# Design review: a minibinder for procollagen-proline 3-dioxygenase

Target, procollagen-proline 3-dioxygenase from Actinomycetes (possibly a single domain): MTWKSRLPLVVESAIPLSLCGALMDHVKSHTARPRTYQGVIDESLRKSEYVEIPTHLEEAVVSHCAAHLRGHFEIAPKRIPTQPAVVYRYGPGVGFVAHHDEVTDIERERARTNGQPVVGGDLTLVVWLNTPDSYGGGELFFENPAQEIKPSCGTLVAFPATRDHIHGVRPITSGERVTLVVRIDAECL

Starting binder, 64 residues: SSFRRFFSRFASEEDAIKFLENNREELREAFRKFLKYLKKKGEEVTLESIENFLFDFMQDQYSV

Backbone model:
């Protein structure tokens, strides 16, 4: 059995609150970066803001996740240098419909040909950086098996980026949801 | 082009339609800017260029 067939991993208190605080301090001191198609789409076209996280903070987070990933998925996490971890700030009206994170070989080749970064990896890691009482709605949902997750600050959720791992985010109804997303490759042990 | 890359990321066609409906205003503004960009570059609108635009728009919203 490969890591691709494993259920989502949920680990409360996987990330120390002091590290969550350091991530939030970085977010508060930095301007959200726009993402654009060939430099055209600016930040005014976004429903959410994101801040790229420096390598040393990303590595600290991944080091706290590594034993959990080894235990549940039987893999070692490998950083994807072209895809830094990002913190997303979701305000009211923001959500994501049901989807998956699988990047196909066709998508990878087109990204290389067009000089665009690939967005995706083998696993998606999500870490909550604020508490569930800070926002309304905003549950991370999975379809197979069906579940909804709105956990405490410092919780890790990790899942394979496959077509079978359908997930999304219920619309934010109030407040602000703050999560760290890390995309990693899997090294089989 | 069947727009396979864009549609393949959603759980269903209904979810893809819901994404488009939920983002209608931002999509309209983004598409207008995309058309101005193509005109500035002297490029024609093709099905492939529209698919690339839609895919990038989707990724910008999801990979937020």
């Amino acid at each position: 059995m490969t890591w691709k067939s494993r259920l989502p991993l949920v680990v409360e208190s996987a990330i120390p609150l002091s590290l969550c605080g350091a991530l939030m301090d970085h977010v508060k001191s930095h301007t959200a970066r726009p993402r654009t198609y060939q430099g055209v789409i600016d930040e005014s076209l976004r429903k959410s803001e994101y801040v790229e996280i420096p390598t040393h903070l990303e590595e600290a987070v991944v080091s706290h996740c590594a034993a959990h990933l080894r235990g549940h998925f039987e893999i070692a996490p490998k950083r994807i240098p072209t895809q830094p971890a990002v913190v997303y700030r979701y305000g009211p009206g923001v959500g994501f419909v049901a989807h998956h994170d699988e990047v196909t070989d066709i998508e990878r080749e087109r990204a290389r040909t067009n000089g665009q970064p690939v967005v995706g990896g083998d696993l998606t890691l999500v870490v909550w950086l604020n508490t569930p009482d800070s926002y309304g709605g905003g549950e991370l949902f999975f379809e197979n098996p069906a579940q909804e997750i709105k956990p405490s600050c410092g919780t890790l959720v990790a899942f394979p980026a496959t077509r079978d791992h359908i997930h999304g985010v219920r619309p934010i109804t109030s407040g602000e949801r703050v999560t760290l997303v890390v995309r990693i490759d899997a090294e089989c042990l | 082009s069947s727009f396979r890359r864009f549609f393949s990321r959603f759980a269903s066609e209904e979810d893809a339609i819901k994404f488009l409906e939920n983002n209608r205003e931002e999509l309209r503004e983004a598409f207008r800017k995309f058309l101005k960009y193509l005109k500035k570059k002297g490029e024609e609108v093709t099905l492939e260029s529209i698919e690339n635009f839609l895919f990038d728009f989707m990724q910008d919203q999801y990979s937020v």

The site combined the target's loops around Y37–K47 and F96–E102, a helix carrying I106, E107 and R110, and neighbouring strands. The binder approached it with three helices and a C-terminal tail. All structures and binding effects here were computational predictions, with no experimental measurement behind them.

Each variant was compared with the parent sequence, the best design up to that point. Replacements always refer to the binder, and when several came together, their individual roles could only be inferred.

## 1. A11G + N22Y

A11G + N22Y was expected to reduce affinity, so the parent sequence stayed. A11, in the loop after helix 1, had rested against target A98 and I166 and formed a backbone hydrogen bond with A98. Glycine only grazed them, perhaps because it loosened the loop. In helix 2, Y22 added hydrogen bonds to the backbone of target G93 and G95, but binder D15 and K18 lost target V97.

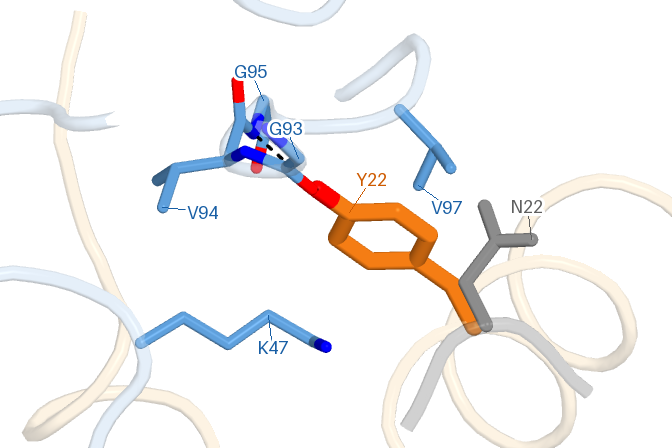
N22Y beside target K47, G93, V94, G95 and V97, with the old side chain gray, the new one orange and target residues blue. Each close-up shows one of several predicted models, with close polar atoms joined by dashes; the text goes by what most predictions agree on, which may be fewer bonds.

## 2. S8D + Y37F

This pair was expected to enhance affinity and became the parent sequence. In helix 1, D8 kept serine's backbone hydrogen bond to target H100. In helix 2, F37 lay against target Q38 and V40 as tyrosine had, suggesting the hydroxyl was dispensable. Binder F57 newly reached target I41, a hydrophobic pairing that may have helped, though such similar contacts explained little.

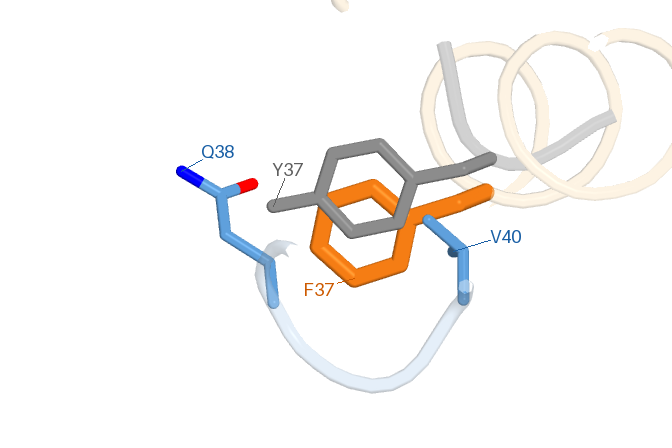
Y37F beside target Q38 and V40.

## 3. E26M + K41I + F55A + Y62T

Affinity was expected to fall sharply with these replacements, and none was kept. In the tail, Y62 had contacted target F96, H99, D101 and R183, whereas threonine made only a backbone hydrogen bond to target R35. A55 in helix 3 lost phenylalanine's contact with target E107. M26 added target R46, while I41 had no lasting partner. No single loss could be blamed.

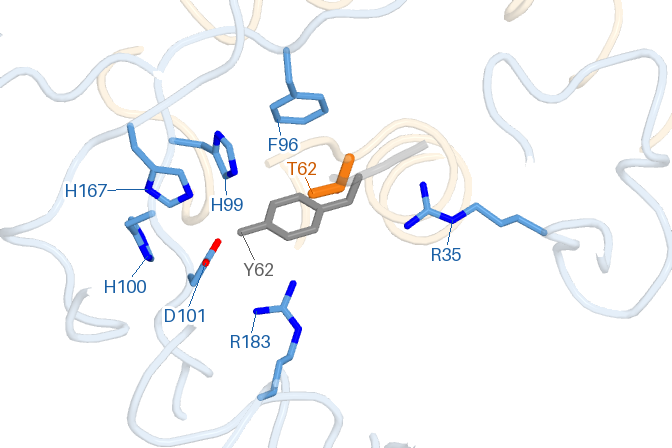
Y62T with target R35, F96, H99, D101 and R183.

## 4. F53Y + V64L

F53Y + V64L was expected to reduce affinity greatly and was discarded. No reliable binding pose emerged. In the parent sequence, F53 of helix 3 had touched target I41, and the terminal V64 had nestled against target V126, H167 and V181. Leucine may have been too long for that recess, or the added hydroxyl may have suited its hydrophobic neighbour poorly.

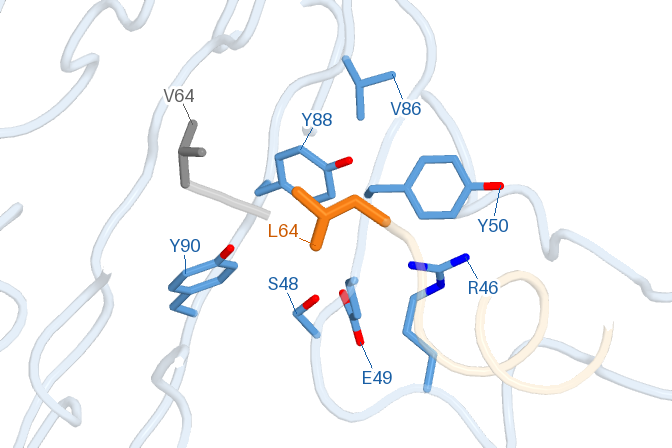
V64L, laid onto the earlier design's pose, near target R46, S48, Y88 and Y90.

## 5. F19H + E29F

Reduced affinity was expected for F19H + E29F, leaving the parent sequence unchanged. Both helix 2 positions kept their partners, target F96 for H19 and target L45 for F29. Histidine's smaller, more polar ring may have matched F96 less well. Elsewhere, binder F57 lost target I41, and binder D60 lost its salt bridge to target R46.

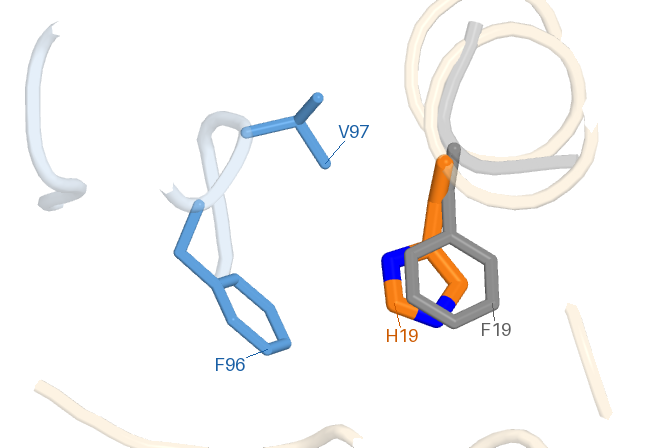
F19H beside target F96 and V97.

## 6. F19L + Q61M

This variant was expected to reduce affinity substantially and was set aside. L19 shifted from target F96 to V97. In the tail, Q61 had hydrogen-bonded to the backbone of target L45, which methionine's side chain could not do, and M61 merely brushed target F96. Losing both an aromatic pairing and a polar anchor plausibly outweighed a new salt bridge from binder D8 to target R163.

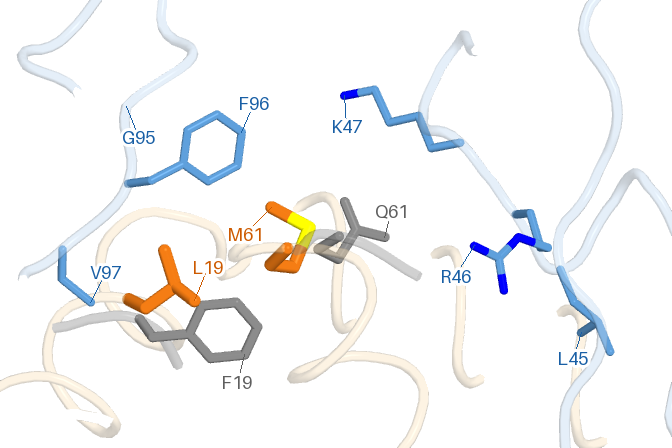
Q61M and F19L with target L45, K47, F96 and V97.

## 7. E26L + Q59R

With E26L + Q59R, affinity was expected to be enhanced, and both replacements entered the parent sequence. L26 in helix 2 kept glutamate's contacts with target L45 and K47, and a hydrophobic side chain probably suited that leucine and the lysine's aliphatic stem. R59 in helix 3 stayed against target V119, despite bringing positive charge near target R35. Binder F10 also gained target F96.

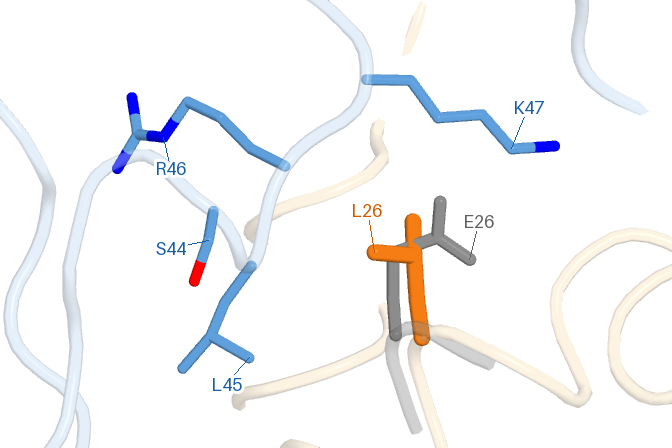
E26L beside target L45, R46 and K47.

## 8. E29K + N52D + D60S + Y62G

These replacements were expected to enhance affinity and together formed the new parent sequence. K29 settled more fully against target L45. In helix 3, D52 turned a hydrogen bond with target R110 into a salt bridge, while binder E51 lost its own, and D52 also met target Y37. S60 made a backbone hydrogen bond to target R46.

G62 gave up tyrosine's hydrogen bonds to target D101, H167 and R183, so the variant did not depend on that ring. Glycine may have let the tail reseat, since binder Q61 gained target F96 and binder S63 a backbone hydrogen bond to target Y90.

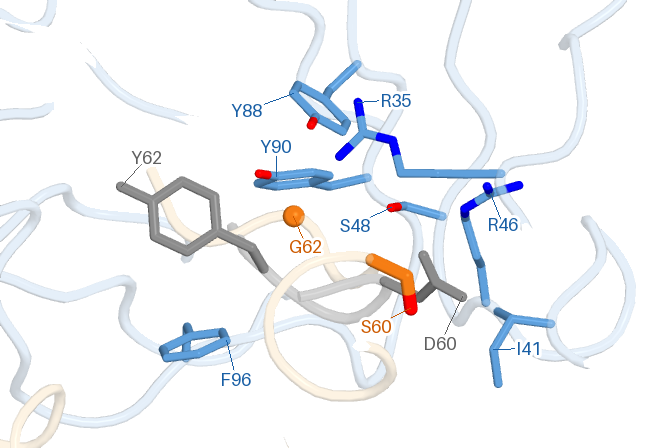
Y62G and D60S with target R35, R46, Y88, Y90 and F96.

## 9. F10R + E48R + D52Y + V64K

A large reduction in affinity was expected here, and the variant was dropped. Its placement on the target was uncertain. Positive charges replaced F10, which had covered target F96 and V97, and V64, which had met target V126 and V181. In helix 3, both E48 and D52 lost the negative charge that had complemented target R110. Any of these mismatches could have contributed.

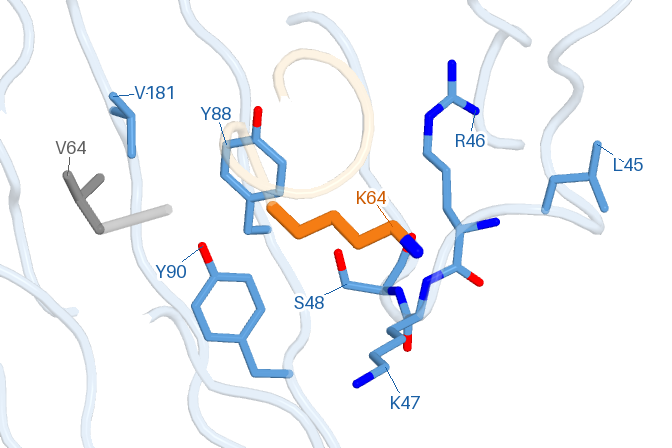
V64K, laid onto the earlier design's pose, near target S48, Y88, Y90 and V181.

## 10. F10Y + D15Q + F55W + D56S

This combination was expected to reduce affinity markedly, so the parent sequence was retained. Y10 kept target V97 but lost F96, and the bulkier W55 only skimmed target E107. Q15 in helix 2 added a hydrogen bond to the backbone of target A98, while S56 stayed against target Y37. The pattern suggested that positions 10 and 55 needed a particular shape as well as aromatic character.

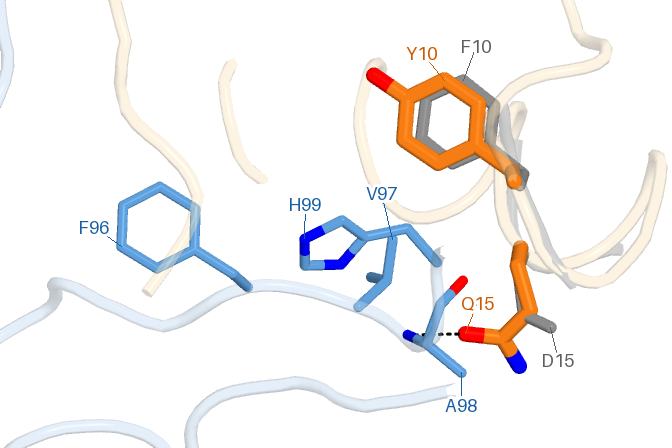
F10Y and D15Q with target F96, V97, A98 and H99.

## 11. N23Q + K33I + K41T + S63N

Affinity was expected to drop steeply for this variant, which was not carried forward. Along helix 2, Q23 lost asparagine's hydrogen bond to target K47, I33 lost lysine's salt bridge to target D42, and T41 lost a faint contact with target Q38. N63 added hydrogen bonds to target H99, D101 and R183, but these apparently did not make up for the weaker hold on the target's D42–K47 loop.

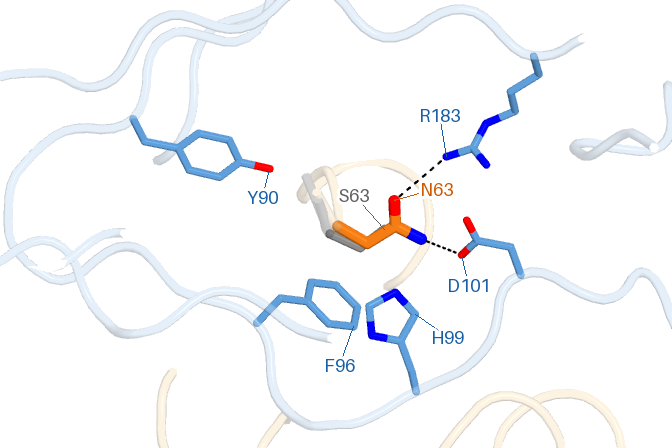
S63N with target Y90, F96, H99, D101 and R183.

## 12. R5F + F55I

The pair was expected to reduce affinity and was not adopted. In helix 1, F5 kept target E107 and R110, added I106 and removed arginine's like charge next to R110. I55, however, made no persistent target contact, and binder F10 slipped off target F96. As with alanine and tryptophan, replacing F55 coincided with lost E107 contact, making it a plausible source of the cost.

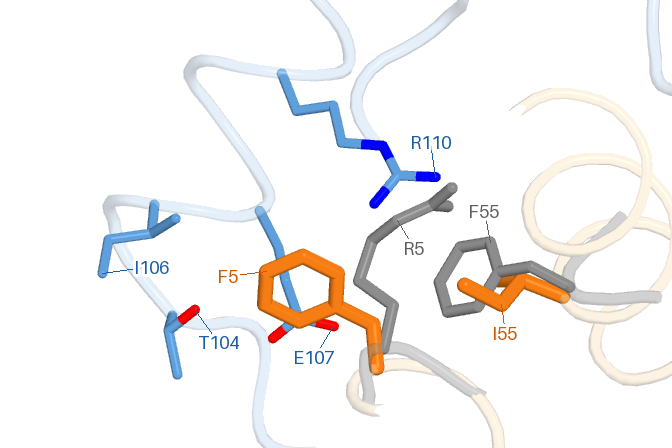
R5F and F55I with target I106, E107 and R110.

## 13. K18R + E48D

K18R + E48D was expected to leave affinity essentially unchanged, and the parent sequence stood. R18 in helix 2 lay against target V97 as lysine had. The shorter D48 scarcely reached target R110, although it preserved the negative charge. Close contact from position 48 therefore seemed unnecessary, at least with D52 present.

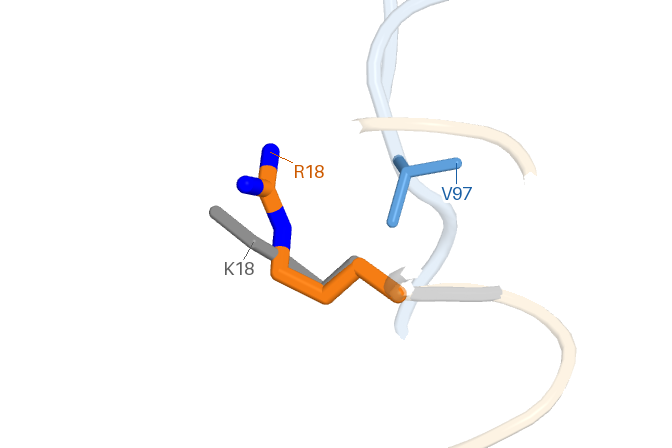
K18R beside target V97.

## 14. D8T + D15M + E48W + D52V

Much reduced affinity was expected from these replacements, and they were abandoned. T8 kept the backbone hydrogen bond to target H100, and M15 added target A98. W48 spread over target I106, E109 and R110, while V52 still touched target Y37 and R110 but could form no salt bridge. Extra hydrophobic contact seemed a poor substitute for acidic residues facing that arginine.

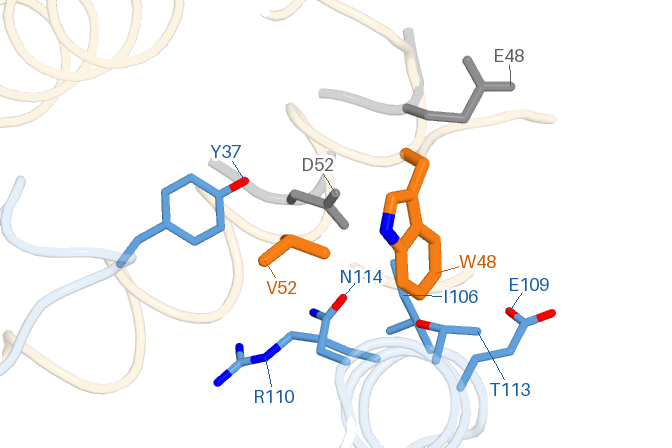
D52V and E48W with target Y37, I106, E109 and R110.

## 15. R5E + R9W

R5E + R9W was expected to reduce affinity severely, so the parent sequence remained. In helix 1, R9 had formed a salt bridge with target E107 and a hydrogen bond to the backbone of target E102. Tryptophan kept only the backbone pairing with target H100. E5 moved from target E107 and R110 to I106. Removing both arginines probably left this helix poorly matched to the acidic E107.

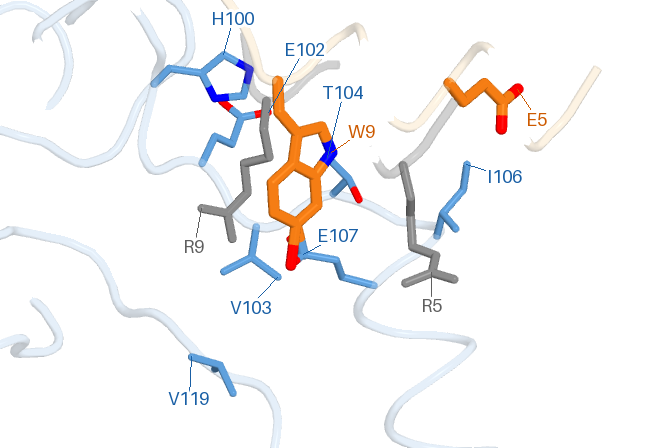
R9W and R5E with target H100, E102, I106 and E107.

## 16. R5K + L26A + E48I + D52N

For this set, affinity was expected to be greatly reduced, and nothing was kept. K5 and I48 had no consistent target partners. A26 was too short to cover target L45, R46 and K47 as leucine had. Restoring N52 removed the salt bridge to target R110 and the contact with target Y37. This supported L26 and D52 without isolating either.

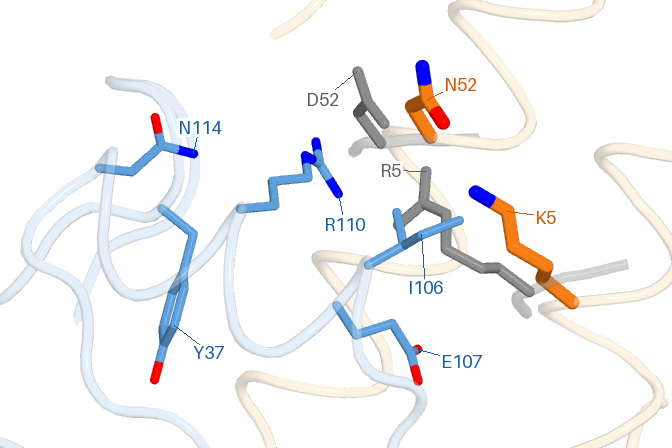
R5K and D52N with target Y37, I106, E107 and R110.

## 17. F19K + L26I + F37V + K41D

These helix 2 replacements were expected to reduce affinity considerably and were passed over. K19 lost target F96, and I26 retained target L45 but neither R46 nor K47, suggesting that shape mattered alongside hydrophobicity. V37 still met target Q38 and V40, and D41 remained at the fringe of Q38. Binder A11 and K18 also lost target I166 and V97, respectively.

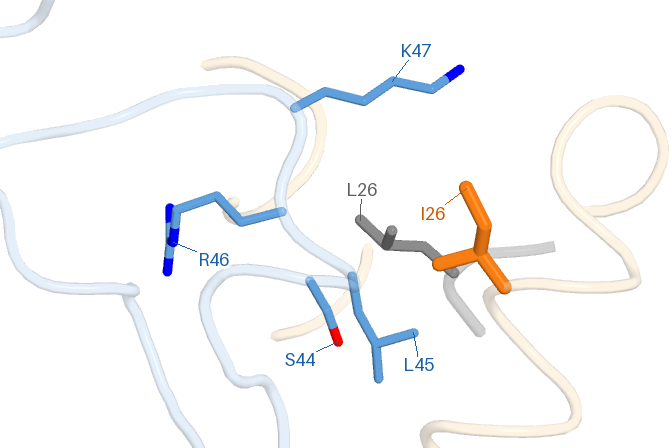
L26I beside target L45, R46 and K47.

## 18. F10E + F53V

A major reduction in affinity was expected for F10E + F53V, and the parent sequence was kept. The binder could not be placed with confidence. Glutamate put a charge where F10 had covered the hydrophobic target F96 and V97. F53 had only lightly touched target Y37, V40 and I41, so valine may instead have disturbed the binder's own core.

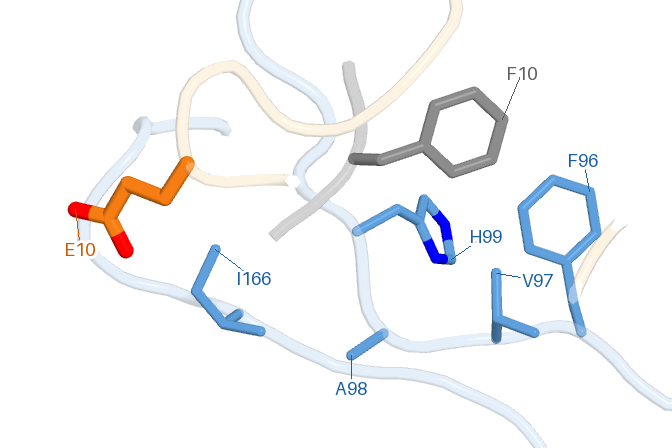
F10E, laid onto the earlier design's pose, near target F96, V97, A98 and I166.

## The final design and what the target favored

The best design was variant 8: SSFRRFFDRFASEEDAIKFLENNRELLRKAFRKFLKFLKKKGEEVTLESIEDFLFDFMRSQGSV

It carried S8D + E26L + E29K + Y37F + N52D + Q59R + D60S + Y62G. Its interface was predicted with confidence, and it was expected to enhance affinity greatly over the start.

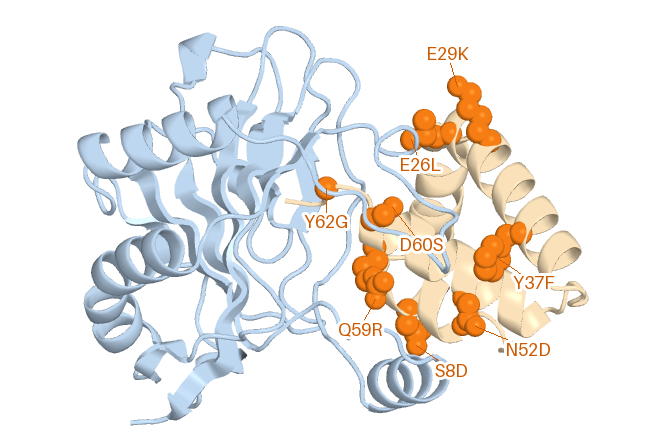
The final complex, with the target pale blue, the binder pale orange and side chains that differ from the start as orange spheres.

The predictions favored phenylalanine at binder positions 10 and 19 against target F96, with A11 pairing its backbone with target A98. Along the target's D42–K47 loop, they favored leucine at binder 26, supported by polar contacts from binder N23, K33 and Q61. At the target helix, they favored complementary charges, binder R9 for E107 and binder D52 for R110, with binder F55 lying against E107. The favored tail had glycine at 62 and a compact valine at 64 against target V126 and V181.

Because every variant combined replacements, these preferences remained inferences. The predictions argued against charged residues at binder 10, 19 or 64, against replacing F53 or F55, and against trading the salt bridges to target D42, E107 and R110 for hydrophobic contact.